Biochemist: The target is a DUF3783 domain-containing protein from Lachnotalea sp. AF33-28, and the binder is an antibody Fv.
Target sequence: MNMKVKKELILYYHPLEEAGARRAFAVFERLGIPAVLVNRQDITQQIGCLAGLPGFGKKPVPDELPEIREEVMVLSDIGGARLDDLLAALKEAQIPRIELKAVVTDTNKKWKFYQLYEELRKENFLMRTRRPQ
Starting heavy and light chains, each numbered sequentially from its first residue: VH: DVQLQESGPSLVKPSQTLSLTCSVTGDSVTSAWWSWIRKFPGNRLEYMGFVSNSGDTNYNPSLKSRISITRDTSKNQYYLDLNSVTTEDTATYYCANWFLSYWGQGTLVTVSA VL: DIVLTQSPATLSVTPGNSVSLSCRASQSIRFLLHWYQQKSHESPRLLIKYAELLESGIPSRFSGSGSGTDFTLSINSVETEDFGMYFCQQSYSWHETFGGGTKLEIK

Computed backbone of the complex, before any changes:
């Protein structure tokens, strides 16, 4: 019998190099969750490539890169109580709320990191236009 | 607390396969990523590779043709196999979590005729 | 491969004095640099993670600094128990690497 074991992984992007990013990585480690620091040069790579998945090779980096202006946290196989634990640990460590979060799926693992960011930005913008207080 | 312990032969002949076991207690082998590291005479450390919690592996390119890291979830163990060893593979071998914050005690493996 | 170059190879110090150990990366590794101590007949012990974060249980006389390519481990007021090997290690790449080490010995 073959039992598939979940591969917990975080892809983390921050537009600026900050102590907060470093502290976020320490939180990920404390929870035992491996994390990949996504560099600006890597934002045009597929999610599957950044996550080290089979069948995803690194592609040439274009001369002009899209801009990502916000933190992005992409979660592989992390949900339910584990996600709640992660968010609570980040808050306890005084990491500012990371608004743009996504879970890796069979569909979006084929997307470029930047493309996922654009979808998250659209979704986040729609939530804000409802004017929550 | 997580504890790791290496076991296996202390002497292996050239051209044979070096096989080591890491026994994990205090955590499930399926809940973390696990590494093998070795220290050569002269204090040089070499990262050999890892197996993820899902069973995916990544190997040091210099060892890729000879190395295999596997696991047995029912025994809560993971393994190192290094094929076609030479005297240059004589080292102290460590198992560790991927973050390299928990290490086994290490086991010296001598490759000699 | 990302090469980590540690200097000096050997550092002789009188207990009570302060020292700094250098690790230089062959390319930027941002903050993904970690420091380990290894005493004779012991396993490596994590001291500093992510360049500057002190691991739980490590004395506060240890500190780390740097980012990019140049990193420093500092030991304020060296104690006799601090003598041994010190290694830097990077986790920026899936192909992780270690520095060649600095031996800290009594002067």
């Amino acid at each position: 019998m073959n039992m598939k074991v979940k591969k917990e992984l975080i892809l983390y992007y921050h537009p600026l190099e900050e102590a907060g990013a470093r502290r976020a990585f320490a939180v990920f480690e404390r929870l035992g969750i491996p994390a990949v620091l996504v560099n600006r040069q890597d934002i045009t790579q597929q999610i599957g490539c950044l996550a080290g998945l089979p069948g995803f090779g690194k592609k040439p980096v274009p001369d002009e890169l899209p801009e990502i202006r916000e933190e992005v946290m992409v979660l592989s196989d992390i949900g339910g109580a584990r996600l709640d634990d992660l968010l609570a640990a980040l808050k306890e460590a005084q990491i500012p709320r990371i608004e743009l979060k996504a879970v890796v799926t069979d569909t979006n693992k084929k997307w470029k990191f930047y493309q996922l960011y654009e979808e998250l930005r659209k979704e986040n913008f729609l939530m804000r236009t409802r004017r929550p207080q | 607390d997580v504890q790791l312990q290496e076991s296996g032969p202390s002497l292996v002949k050239p051209s044979q396969t070096l096989s080591l076991t890491c026994s994990v207690t205090g955590d499930s082998v399926t809940s973390a990523w696990w590494s093998w590291i070795r220290k050569f005479p002269g204090n040089r450390l070499e990262y050999m590779g890892f197996v993820s919690n899902s069973g995916d592996t990544n190997y040091n390119p210099s060892l890729k043709s000879r190395i295999s890291i596997t696991r047995d979830t029912s025994k809560n163990q993971y393994y190192l196999d290094l094929n076609s060893v030479t005297t240059e593979d004589t080292a102290t071998y460590y198992c560790a979590n991927w973050f390299l914050s928990y290490w086994g005690q290490g086991t010296l493996v001598t490759v000699s005729a | 491969d990302i090469v980590l170059t540690q200097s000096p190879a050997t550092l002789s110090v009188t207990p009570g004095n302060s020292v700094s150990l250098s690790c230089r990366a062959s390319q930027s590794i941002r903050f993904l640099l970690h420091w380990y101590q290894q005493k004779s007949h012991e396993s490596p012990r994590l001291l500093i993670k992510y360049a500057e974060l002190l691991e739980s249980g490590i004395p506060s006389r240890f500190s780390g600094s740097g980012s990019g390519t140049d990193f420093t481990l500092s030991i304020n007021s060296v104690e006799t128990e601090d003598f041994g090997m010190y290694f830097c290690q990077q986790s920026y790449s899936w192909h992780e690497t270690f520095g060649g080490g600095t031996k800290l010995e009594i002067k």
Structures and outcomes here are all computed: a structure prediction model's interface score, not an assay, decides how each mutant is judged. The first mutation is heavy-chain F99L, in CDR-H3. What does it do?

Structural biologist: It is predicted to impair binding severely. In the parent sequence, F99 sits against the target's E29, G32 and P34. With L99 the model no longer settles on a reliable binding arrangement. Leucine is greasy too, so the likely loss is the flat aromatic ring. The parent sequence stays as it was.

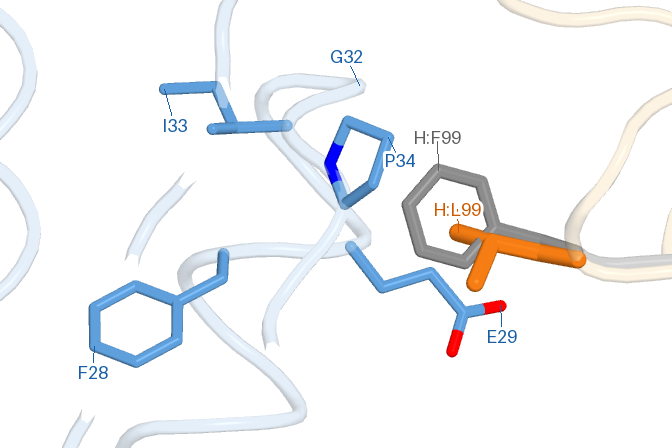
Heavy-chain F99L laid onto the earlier design's pose, with the old side chain in gray, the new one in orange and the target's F28, E29, G32, I33 and P34 in blue. Here and below, any dashes link polar atoms that lie close in one sampled model; the discussion ignores those that don't recur across predictions.

Biochemist: Next is light-chain F31Y, in CDR-L1. It keeps the ring and adds a hydroxyl.

Structural biologist: This mutant is predicted to bind far more weakly. F31 lies against the target's A21, R22, F25 and L37, a mostly greasy patch, and with Y31 no dependable pose emerges. Perhaps the added polar group is poorly tolerated there. The mutation is dropped.

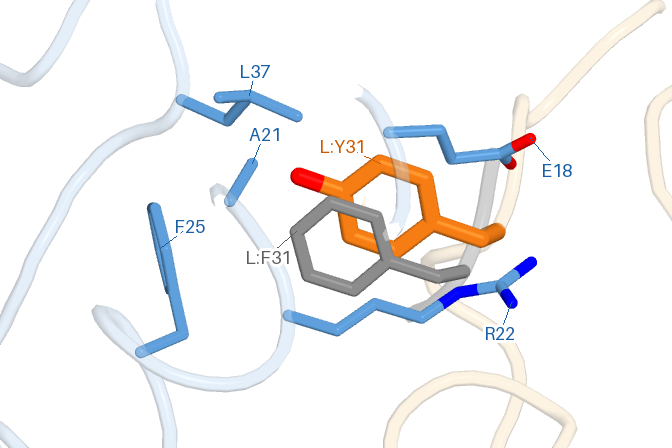
Light-chain F31Y with the target's E18, A21, R22, F25 and L37.

Biochemist: And light-chain A51P, in CDR-L2?

Structural biologist: Binding is predicted to weaken greatly, and the parent sequence is kept. A51 only grazes the target's R22, so lost contact at this position explains little. With P51 the predicted complex becomes unreliable. Proline restricts the backbone, which may disturb the neighboring contact residues Y50 and E52.

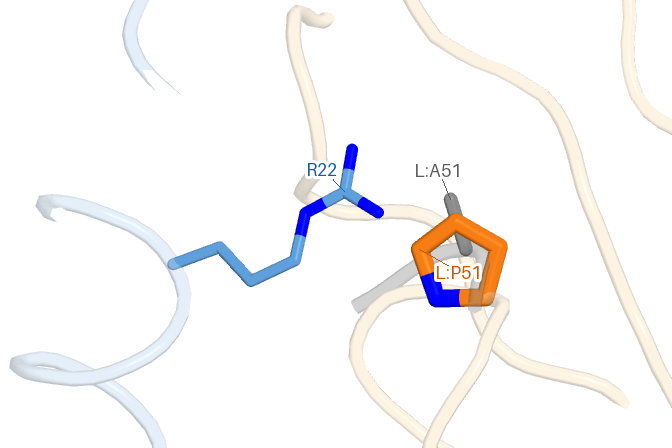
Light-chain A51P with the target's R22.

Biochemist: Heavy-chain S54P puts a proline in CDR-H2. What happens there?

Structural biologist: It is predicted to strengthen binding by a large margin, so S54P joins the parent sequence. Both S54 and P54 rest on the target's K7. Nearby, heavy-chain N53 gains a contact with the target's V5, while light-chain Y50 loses packing on the target's R22. A stiffer loop might help, but the contacts alone don't account for so large a gain.

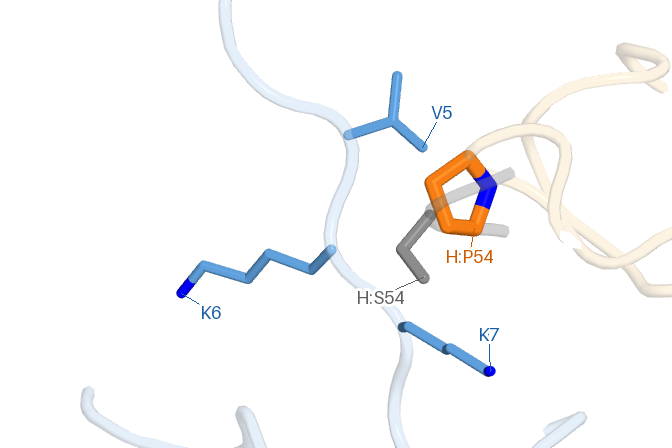
Heavy-chain S54P with the target's V5, K6 and K7.

Biochemist: On that new parent sequence, heavy-chain W98Y swaps one aromatic for another in CDR-H3.

Structural biologist: The mutant is predicted to bind more tightly, and W98Y is carried forward. Tryptophan and tyrosine both pack against the target's P34, and heavy-chain T30 loses its contact with the target's V5. The listed contacts therefore don't explain the improvement; the smaller ring may simply fit better.

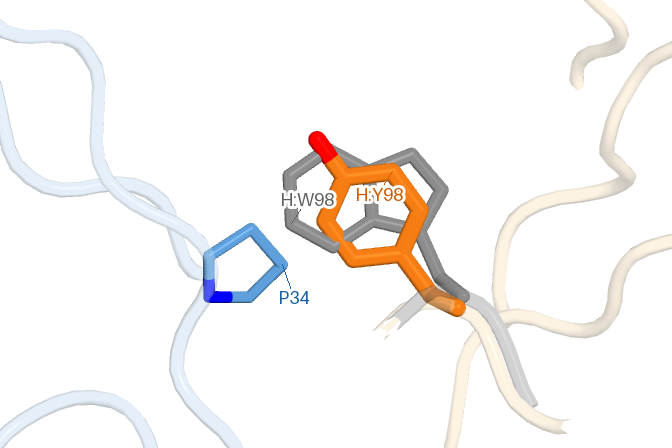
Heavy-chain W98Y with the target's P34.

Biochemist: What if that tyrosine is cut back, with heavy-chain Y98A?

Structural biologist: Binding is predicted to be much weaker, so Y98 remains. Its ring covers the target's P34, whereas A98 makes no lasting contact with the target. Alanine is probably too small to fill the space.

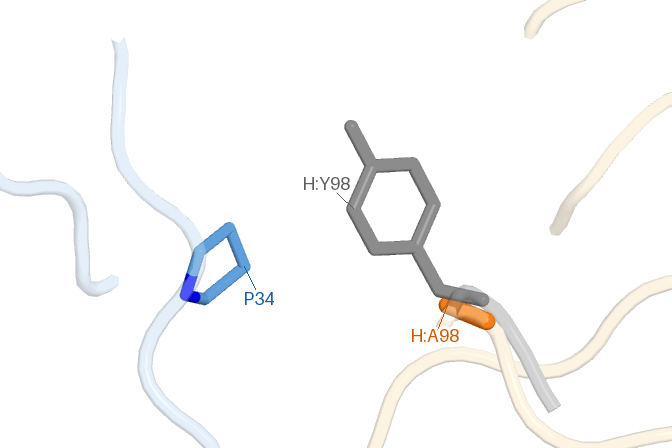
Heavy-chain Y98A with the target's P34.

Biochemist: Heavy-chain N53W places a large aromatic in CDR-H2, beside P54.

Structural biologist: It is predicted to impair binding badly, and the parent sequence doesn't change. N53 lightly touches the target's V5, K6 and K7, while W53 packs firmly on V5. That looks like a gain, so the contacts don't explain the loss. Tryptophan's sheer bulk may be hard to accommodate.

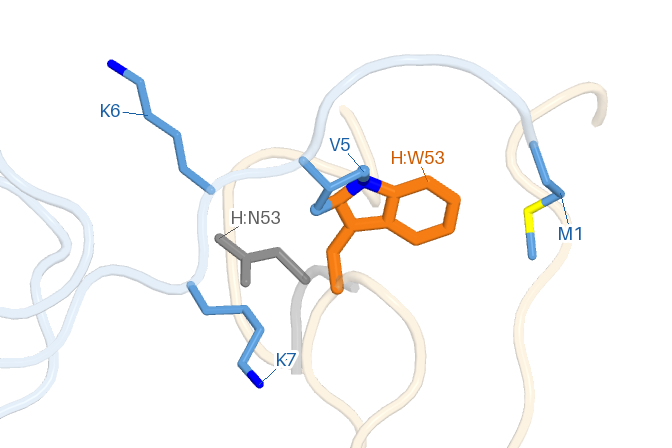
Heavy-chain N53W with the target's M1, V5, K6 and K7.

Biochemist: Now light-chain Y50G, in CDR-L2, which removes a whole side chain.

Structural biologist: This is predicted to weaken binding drastically, so Y50 stays. Its side chain packs on the target's R22, F25 and A26 and hydrogen-bonds to E29, while its backbone hydrogen-bonds to R22. With G50 the model finds no trustworthy pose. Glycine has no side chain to supply the packing or the bond to E29, which probably matters most.

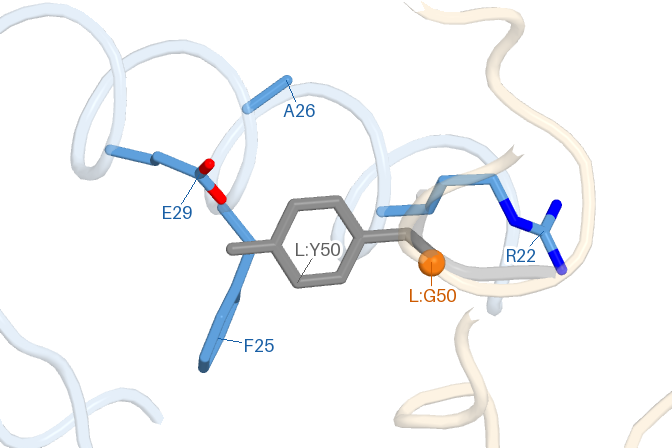
Light-chain Y50G laid onto the earlier design's pose, with the target's R22, F25, A26 and E29.

Biochemist: Back to CDR-H3, with heavy-chain F99N. How does a small polar residue do?

Structural biologist: Much worse, by prediction: binding is strongly impaired and the parent sequence stands. F99 now packs on the target's I33 as well as E29, G32 and P34. With N99 the predicted arrangement falls apart, plausibly because asparagine offers neither a ring nor a greasy surface.

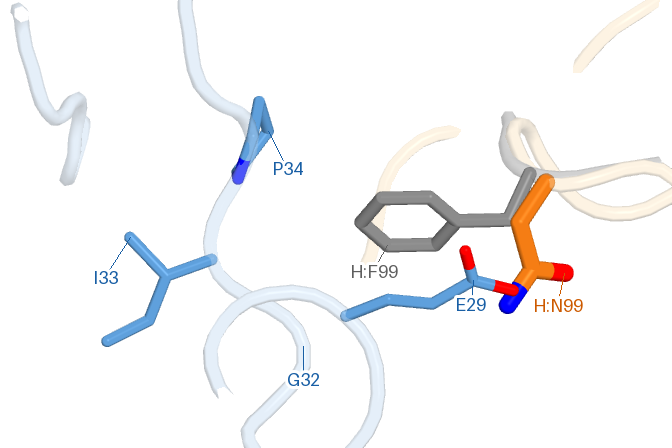
Heavy-chain F99N laid onto the earlier design's pose, with the target's E29, G32, I33 and P34.

Biochemist: And heavy-chain F99P, at the same position?

Structural biologist: It too is predicted to bind far more weakly, and it is set aside. The contacts at stake are the same four target residues, and P99 yields no convincing complex. Proline is nonpolar but not aromatic, so it probably can't replace the phenyl ring.

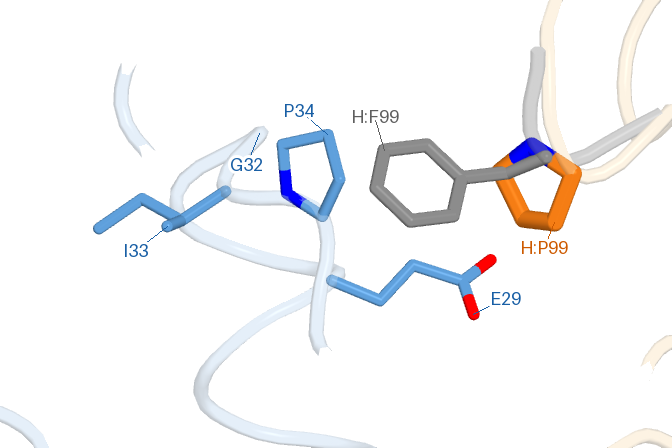
Heavy-chain F99P laid onto the earlier design's pose, with the target's E29, G32, I33 and P34.

Biochemist: Light-chain E96K reverses a charge in CDR-L3. Does that matter?

Structural biologist: Yes, it is predicted to improve binding, and K96 enters the parent sequence. Neither E96 nor K96 has a stable contact with the target, so the interface doesn't explain the gain. An indirect effect of the changed charge is possible, but nothing here demonstrates one.

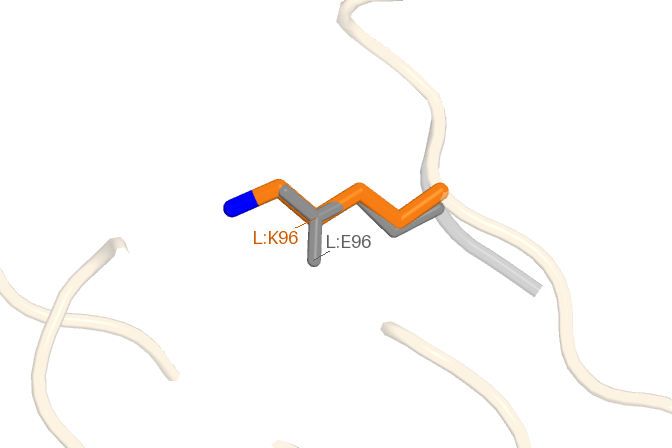
Light-chain E96K, with no target residue close enough to be drawn.

Biochemist: With K96 in place, consider heavy-chain N53R in CDR-H2.

Structural biologist: Predicted binding is essentially unchanged, so N53 is retained. N53 packs on the target's V5, and its side chain hydrogen-bonds to the backbone of K6. R53 keeps that hydrogen bond and gives up V5, but forms a salt bridge with the target's E8. Heavy-chain W33 also gains a hydrogen bond to the backbone of K7 and a contact with L9. The new attraction between opposite charges may only offset what is lost.

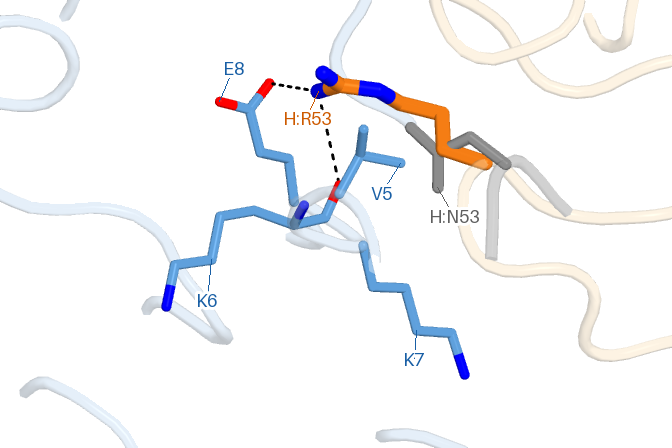
Heavy-chain N53R with the target's V5, K6, K7 and E8.

Biochemist: Then heavy-chain F99I, another greasy side chain in CDR-H3.

Structural biologist: The mutant is predicted to bind far more weakly, and F99 is kept. It contacts the target's E29, G32, I33 and P34; once it becomes I99, the model can't place the binder with confidence. Isoleucine is hydrophobic but has no ring, so greasiness alone seems insufficient.

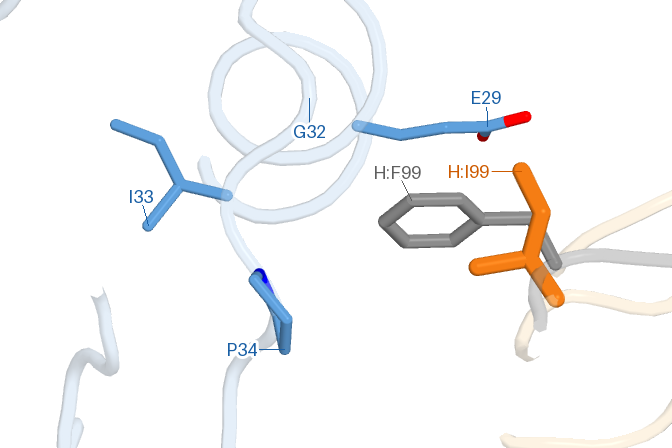
Heavy-chain F99I with the target's E29, G32, I33 and P34.

Biochemist: Heavy-chain F99L was tried on the starting design. What does it do in the current parent sequence?

Structural biologist: Again, it is predicted to impair binding severely, and the parent sequence is unchanged. This time L99 keeps a contact with the target's E29 but loses G32, I33 and P34. A branched, non-aromatic side chain apparently can't cover the same surface.

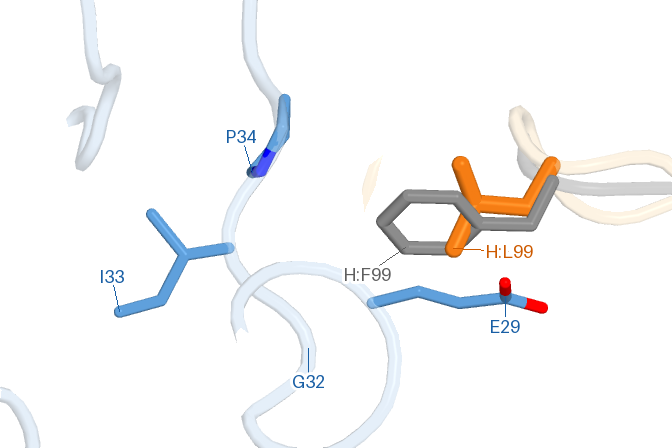
Heavy-chain F99L in the later parent sequence, with the target's E29, G32, I33 and P34.

Biochemist: Heavy-chain N53Y returns to CDR-H2 with a different aromatic.

Structural biologist: Little changes in the prediction: binding comes out about level, and N53 stays. Y53 still packs on the target's V5 but loses the hydrogen bond to the backbone of K6. Heavy-chain P54 picks up a contact with V5, and that extra greasy packing may balance the lost bond.

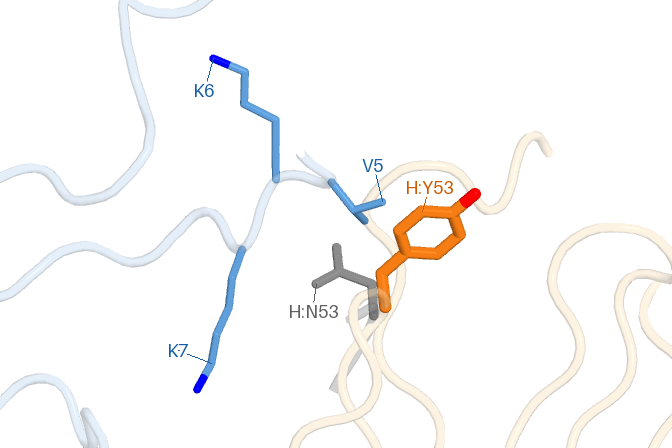
Heavy-chain N53Y with the target's V5, K6 and K7.

Biochemist: Last, light-chain F31Q puts a polar amide in CDR-L1.

Structural biologist: It is predicted to weaken binding, so F31 is kept. F31 packs on the target's A21, R22, F25 and L37. Q31 abandons them in a different predicted pose, where it packs on G52 and its side chain hydrogen-bonds to the backbone of L50. A polar side chain is probably a poor match for the original greasy patch.

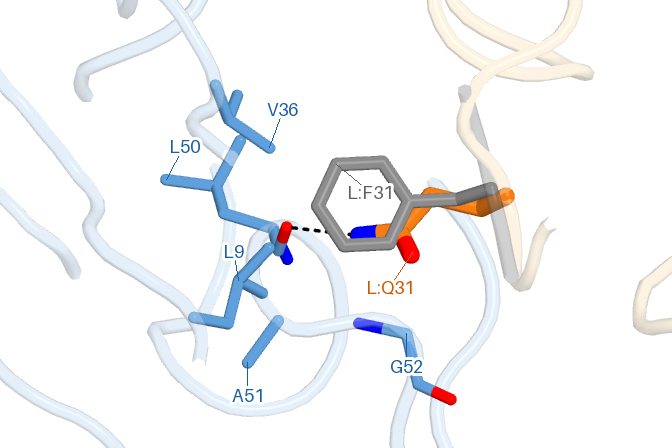
Light-chain F31Q, the old binder laid onto the new pose, with the target's L9, V36, L50, A51 and G52.

Biochemist: Which design is best overall?

Structural biologist: It is the one carrying heavy-chain S54P/W98Y and light-chain E96K, predicted to bind far more tightly than the starting design.
Final heavy and light chains: VH: DVQLQESGPSLVKPSQTLSLTCSVTGDSVTSAWWSWIRKFPGNRLEYMGFVSNPGDTNYNPSLKSRISITRDTSKNQYYLDLNSVTTEDTATYYCANYFLSYWGQGTLVTVSA VL: DIVLTQSPATLSVTPGNSVSLSCRASQSIRFLLHWYQQKSHESPRLLIKYAELLESGIPSRFSGSGSGTDFTLSINSVETEDFGMYFCQQSYSWHKTFGGGTKLEIK

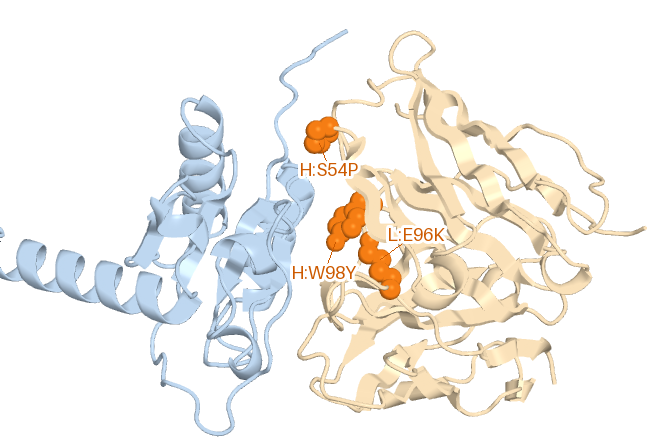
The whole final complex, with the target in pale blue, the binder in pale orange and the side chains that differ from the start as orange spheres.

Biochemist: So what does this target want from a binder?

Structural biologist: The predictions favor aromatic side chains at a few key positions. Heavy-chain F99, against the target's E29, G32, I33 and P34, should stay phenylalanine: leucine, isoleucine, asparagine and proline all fail there. Heavy-chain 98 needs a ring over P34, with tyrosine preferred to tryptophan and alanine to be avoided.

On the light chain, F31 suits the patch formed by A21, R22, F25 and L37, and both polar replacements, tyrosine and glutamine, do worse. Y50 should keep its side chain, though only glycine was tested against it.

Heavy-chain 53 is more forgiving: asparagine, arginine and tyrosine come out about equal, but tryptophan is to be avoided. Proline is favored at heavy-chain 54 and disfavored at light-chain 51, so its value depends on the site. Lysine is preferred to glutamate at light-chain 96, for reasons the contacts don't reveal.

Two charge pairs, heavy-chain D56 with the target's K7 and light-chain E52 with its R22, run through the final model. Keeping them is sensible, but no mutant tests either one.